Side-chain swaps in a minibinder against a DUF302 protein

The starting design was a helical minibinder of 93 residues, and the modelling could not settle on where it sat on its target, a DUF302 domain-containing protein from a Bdellovibrionales bacterium. All structures and binding outcomes here were computed, and none was measured.

Target sequence: MKLLLTLLVAGMFNAPTAWSAAGLVSVASQNDVQRTVDLLKQKAKTFGFEVVLVLDNASKTKDKKHGKLLLLDNPKHEWPLLSKSDTIGVDLPLKVLTFADKEGQVWMTYMDPRSIAARHNVSDSDEAEKLADALSSLTLVAATGKRQN

Starting binder: STKELAEKLVRMLKEAIKNGQEKNEAVKNQVLKAIMEVHASLFDDYEEAGGDDKEQEKLLDLVLMMNRAYLNVNVDGDFKKALKIAEEVLAAV

This is the structural model for those sequences.
């Protein structure tokens, strides 16, 4: 009896599978879309981000609750990257898409800032690593955070 | 407590390394879950330390260190680097 069934489900559920499709990172959220986005907005400044814009992203279900795109600015680490590349601005500010899949699992998806920098031939950049760490930590907080009443 | 969670994570990483389990997906997932628990607990401590700027700065640094431990395991399969980070965090809490 012991909850062995729970361990099987938990063991498979929780692989925060970095989908490595061209540098995309996907994080499974334990919260619904609105709560996940609210946590991203509430905690963004803690990790050095400002929320520039929130866009509703239509999904296959046409329910805007299934997808929201956040644009996140971090001038401290983005401006040095902009100074090193004429083209990297096409991929900035950073973006996090939050959506529910067909089975109701909520995901956050973003392009790894290290992959962005590499695509624009910015050699190993502390700024890109700091952006990646901050964005990964922000999305983990949003994925696991309890309501802040 | 954060200390108890960090102690558990350190033991789990040491055991996985000793038993050569770095490529075992079930063990990797258990380690990742334990890292996420420490990370979440540190962030809760960070928010509870409001009004103490030095303590908040220290705790946020620890949150970011645990995120690096997460990436070392999840992306690189490097349990030894994650252990070093977990031991540093445990010593600080």

Every swap was made in the binder. Each mutant was compared with the reference, meaning the best design up to that point, which at first was the starting sequence.

Y46W+N74D appeared detrimental to predicted binding. It put a larger ring on the binder's second helix and a negative charge on its third. Neither version docked convincingly, so the decline could not be traced to a contact or to either swap.

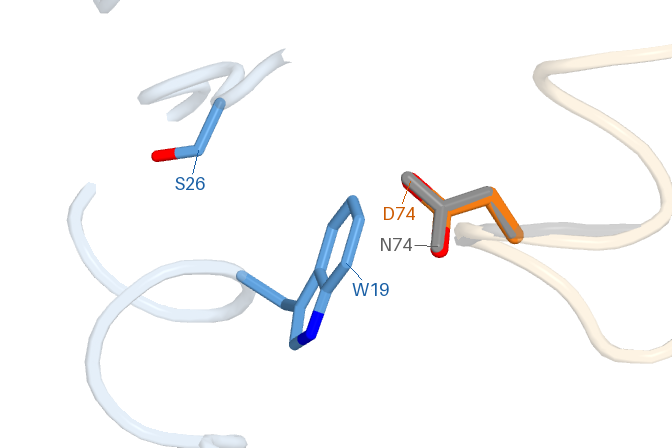
N74D near target Trp19 and Ser26, with the old binder laid onto the new pose and, as in every close-up, the old side chain gray, the new one orange and target residues blue. Throughout, dashed lines are the polar contacts of just the one model drawn; the discussion ignores those that don't recur across predictions.

The next change was Y70V, and the computed outcome was a decline. Valine replaced a large aromatic ring on the third helix with a short, branched side chain. That left less surface to bury, though with the placement still uncertain, no particular lost contact could be blamed.

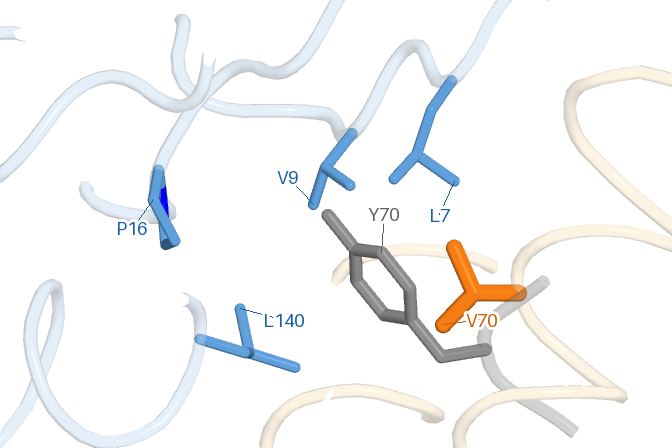
Y70V with target Leu7, Val9, Pro16 and Leu140.

With L32V+N67H present, the binder's hold was predicted to loosen. The pair shortened a hydrophobic side chain on the second helix and replaced an amide with a bulkier ring on the third. No dependable binding mode emerged, and the two effects could not be separated.

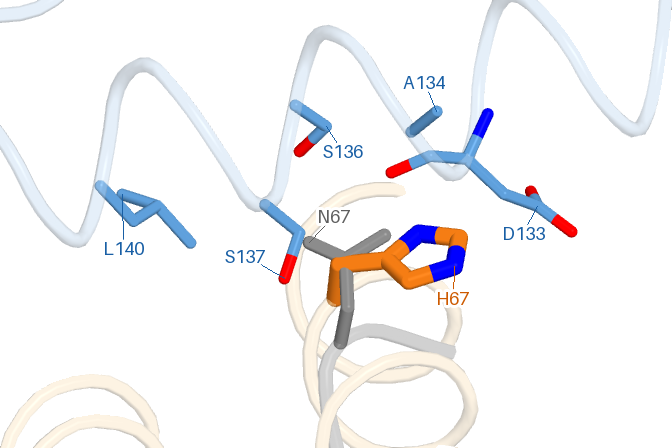
N67H beside target Asp133, Ser136, Ser137 and Leu140.

When F43Y+E47N was applied, modelled contact with the target weakened. These swaps, a turn apart on the second helix, added a hydroxyl and removed a negative charge. The complex remained too uncertain to show which mattered.

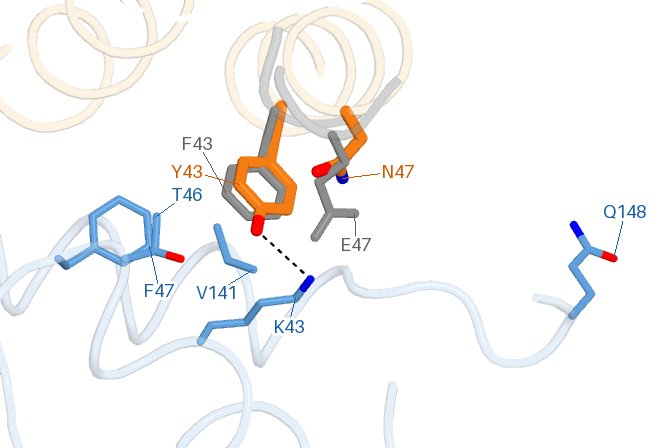
F43Y+E47N with target Lys43, Thr46, Phe47 and Val141.

For Y46R, the predicted verdict was unfavorable. A flexible, positively charged side chain took the place of the ring on the second helix. Both mutants that replaced binder Tyr46 had now fallen behind, with no reliable interface to explain why.

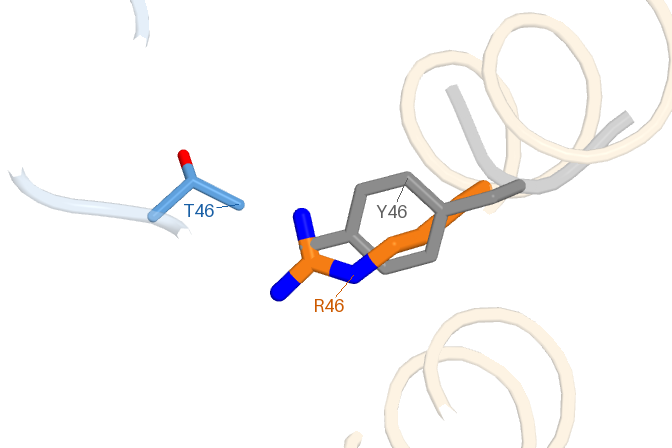
Y46R next to target Thr46.

E47V appeared detrimental to binding in the model. Valine removed the charge of binder Glu47 and is also less comfortable in a helix. Either could have counted, but the docking was still unresolved, and the starting sequence remained the reference.

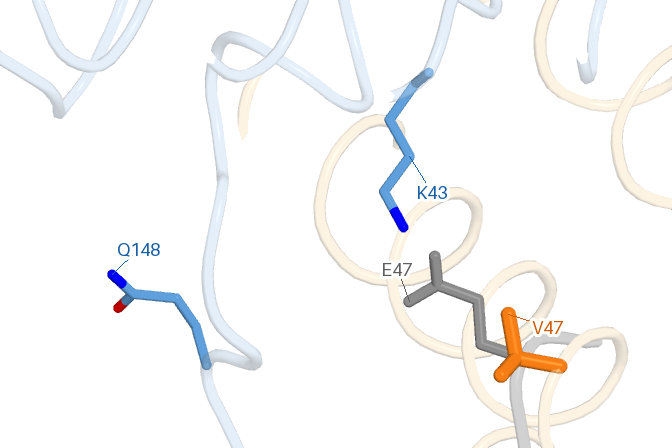
E47V with target Lys43 and Gln148.

Then came L62D+N74V, both on the third helix, and the predicted outcome was an improvement. The binder now took up a defined position, in which its Val74 rested against target Trp19 and its Asp62 made no consistent contact with the target. A nonpolar valine plausibly suited the tryptophan better than asparagine, or the aspartate tried earlier. Still, Asp62 could have helped indirectly, and neither swap was tested alone. Both were carried forward in the new reference.

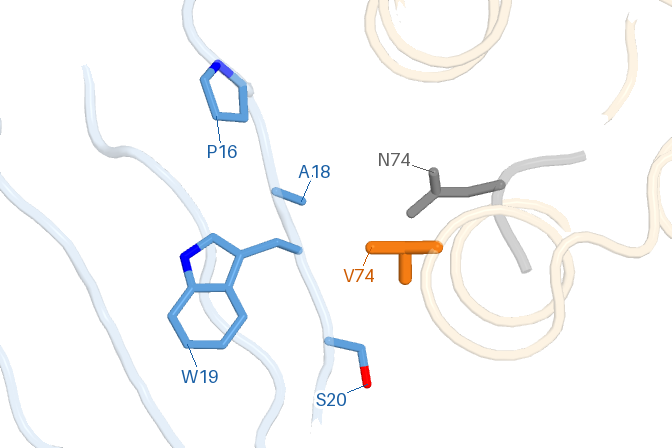
N74V with target Pro16, Ala18, Trp19 and Ser20.

With V63Y in place, the hold was predicted to loosen sharply. Binder Val63, on the third helix, had nestled against target Phe47, and with tyrosine there the binder no longer had a dependable position. The likely reading was that this spot had room for a compact hydrophobic group, but not for a long ring with a polar tip.

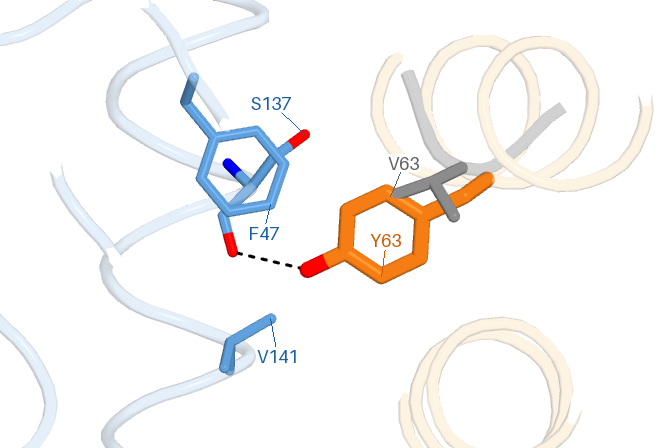
V63Y among target Phe47, Ser137 and Val141.

When L71Y was applied, computed binding weakened greatly. Binder Leu71, two turns further along the same helix, had lain against target Ser136. The mutant lost the defined binding mode, perhaps because the rigid ring and its hydroxyl could not be accommodated where the leucine had fitted.

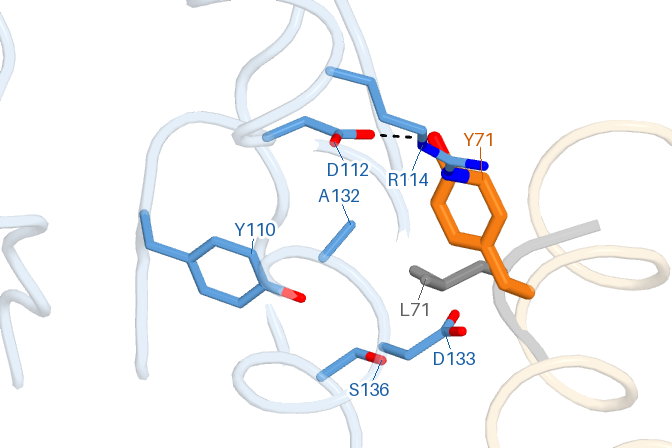
L71Y with target Tyr110, Arg114, Asp133 and Ser136.

For H39L, the modelled verdict was strongly unfavorable. Binder His39, on the second helix, had hydrogen-bonded to target Ser137 while pressing against that residue and Leu140. With leucine, the docking became uncertain. Leucine can pack but its side chain cannot hydrogen-bond, which suggested that the serine needed a polar partner here.

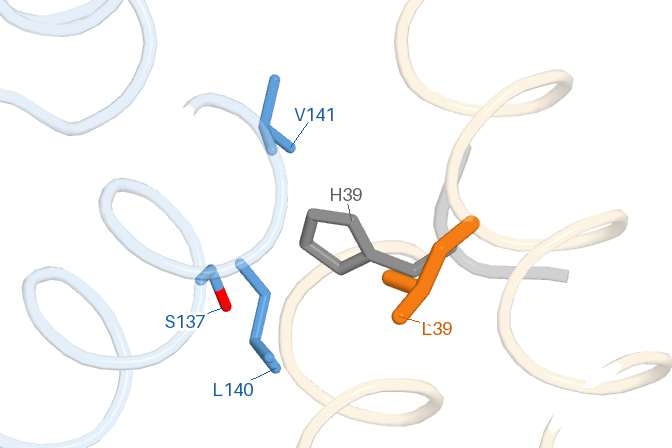
H39L facing target Ser137, Leu140 and Val141.

E47D appeared severely detrimental to predicted binding. Binder Glu47 had formed a salt bridge with target Lys43, and the aspartate mutant could not be placed reliably. The charge was the same, but aspartate is one carbon shorter and a poorer helix former. Together with the earlier asparagine and valine results, this suggested that glutamate's reach mattered along with its charge.

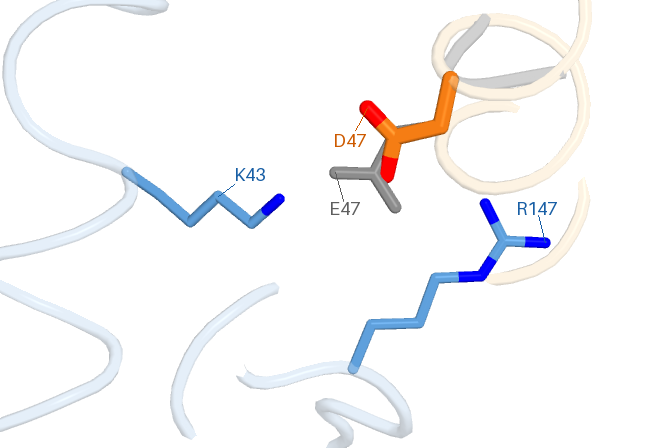
E47D with target Lys43 and Arg147.

F43Y was then made on its own, and the computed outcome was a decline. Binder Phe43 had packed against target Lys43, Phe47 and Val141, and tyrosine kept the same partners, so the contacts did not explain the drop. One possibility was the cost of bringing a hydroxyl into a largely nonpolar patch without gaining a hydrogen bond.

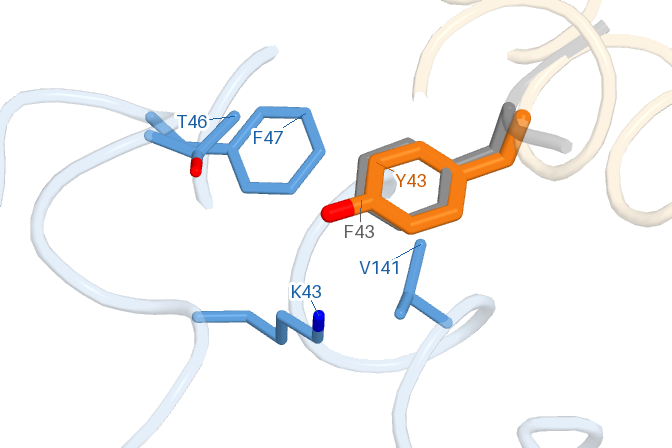
F43Y against target Lys43, Thr46, Phe47 and Val141.

With L71F+V75F present on the third helix, the hold was predicted to stay about the same. Binder Phe71 kept the contact with target Ser136 and added Val27. Binder Val75 had only grazed target Ser20, Val25, Asp112 and Arg114, whereas Phe75 lay against Ala18, Trp19, Ser20 and Val25. The binder shifted, however. Its Met36 reached target Ala15 and Pro16, its His39 lost touch with target Ser137, and its Asn67 gained a hydrogen bond to that serine while losing one to the target's Asp133 backbone.

Gains and losses seemed to cancel, and the reference stayed. A ring was tolerated at binder position 71 in this pairing, so size alone probably did not explain the tyrosine result.

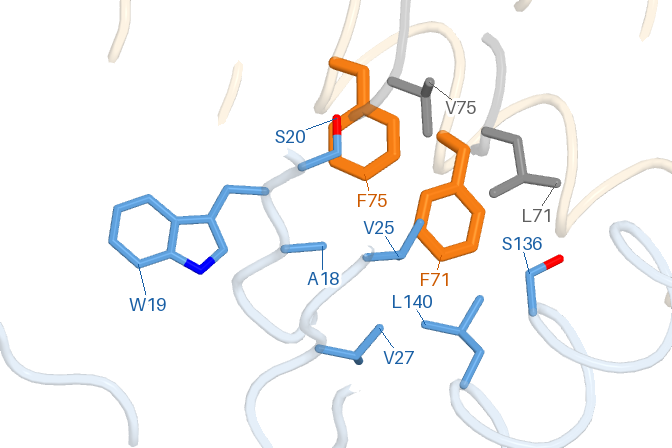
L71F+V75F with target Ala18, Trp19, Ser20, Val25, Val27 and Ser136.

When F43Y+N67M was applied, predicted binding weakened. Binder Asn67 had hydrogen-bonded to target Ser136 and to the backbone at Asp133 and Ser137. Methionine packed against those residues and Leu140 but made none of the bonds. Binder Tyr43 touched target Phe47 and Val141 but no longer Lys43, and binder His39 stopped packing against target Ser137. Elsewhere, binder Arg68 gained a salt bridge to target Glu129, while binder Leu64 and Val75 settled onto target Ala134 and Ser20, respectively. Since F43Y had already done worse alone, the decline could not be pinned on methionine.

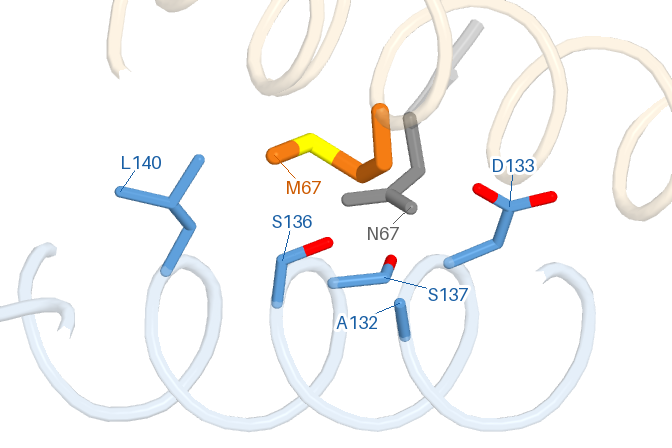
N67M beside target Asp133, Ser136, Ser137 and Leu140.

For Y70F, the predicted verdict was strongly favorable. Binder Tyr70 had rested on target Ala18 and Leu140. Phenylalanine kept both and added Val27, while binder Leu32 came into contact with target Thr17. These partners of the ring were all nonpolar, so removing the hydroxyl probably let it settle in without burying a polar group. The earlier decline with valine, though seen in the starting design, also fitted a site that wanted the full ring. This mutant became the reference.

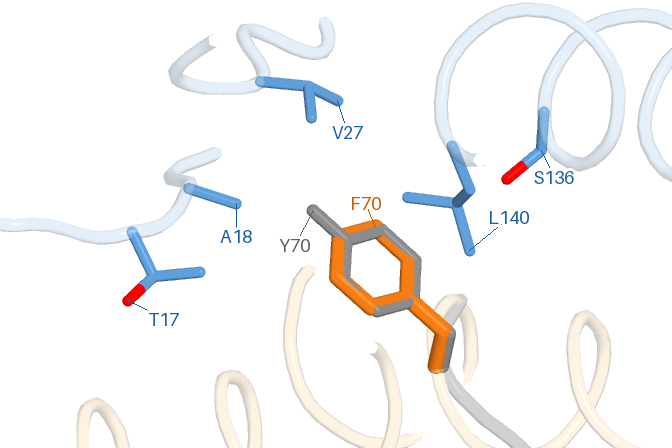
Y70F with target Ala18, Val27 and Leu140.

M36I appeared inconsequential for computed binding. Binder Met36, on the second helix, had spanned target Thr17, Leu140 and Thr144. The shorter isoleucine kept only Leu140, and binder Leu32 also came away from target Thr17. The contacts did not explain why so little changed, unless those at the threonines contributed little. Methionine was kept.

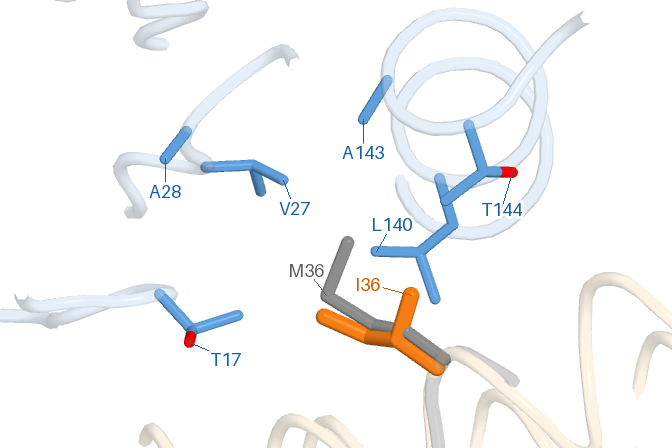
M36I with target Thr17, Leu140 and Thr144.

Another change on the third helix was N67G, and the predicted outcome was a large improvement. The asparagine's hydrogen bonds to target Asp133, Ser136 and Ser137 gave way to a bond from the glycine backbone to Ser136. The backbone of binder Val63 also bonded to target Ser137, and binder Leu64 and Leu71 gained packing against target Ala134 and Val25, respectively. Glycine usually costs helix stability, but here the missing side chain probably let the binder and target helices lie closer together. That would fit the histidine and methionine mutants too, although both carried a second swap. Gly67 was carried forward.

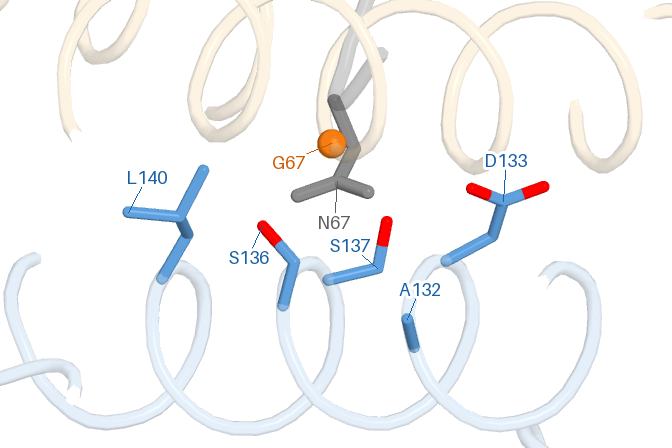
N67G against target Asp133, Ser136 and Ser137.

The best design overall was therefore L62D+N67G+Y70F+N74V. It was predicted to bind far better than the start, with a confidently modelled interface built from its second and third helices.

Final binder: STKELAEKLVRMLKEAIKNGQEKNEAVKNQVLKAIMEVHASLFDDYEEAGGDDKEQEKLLDDVLMMGRAFLNVVVDGDFKKALKIAEEVLAAV

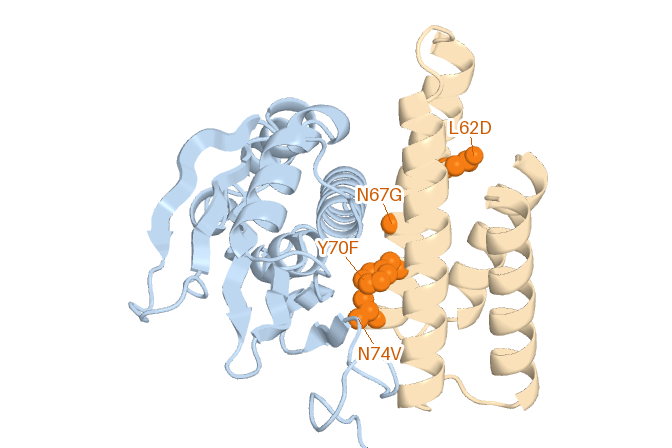
The whole final complex, with the target pale blue, the binder pale orange and the side chains that differ from the start as orange spheres.

Against this target, the predictions favored a close approach to the helix carrying Asp133, Ser136, Ser137 and Leu140. Glycine suited binder position 67, where the backbone could make the hydrogen bond itself, and histidine at 39 gave target Ser137 a polar partner.

Around that center, the models preferred nonpolar side chains of the right size. Binder Phe70 covered target Ala18, Val27 and Leu140, binder Phe43 and the compact Val63 met target Phe47, and binder Leu71 lay against target Val25, Ala132 and Ser136. Binder Val74 sat on target Trp19, though its benefit was only seen together with Asp62. Binder positions 36 and 75 seemed more forgiving.

Among the charged pairs, the predictions favored a full-length glutamate at binder position 47 opposite target Lys43. Binder Arg68 also paired with target Glu129 and Asp133, and binder Asp76 with target Arg114, but neither binder residue was varied. The main things to avoid, according to the models, were tyrosine at binder positions 43, 63, 70 and 71, a small side chain at 70, a shorter or uncharged one at 47, leucine at 39, arginine at 46, and probably any bulk at 67.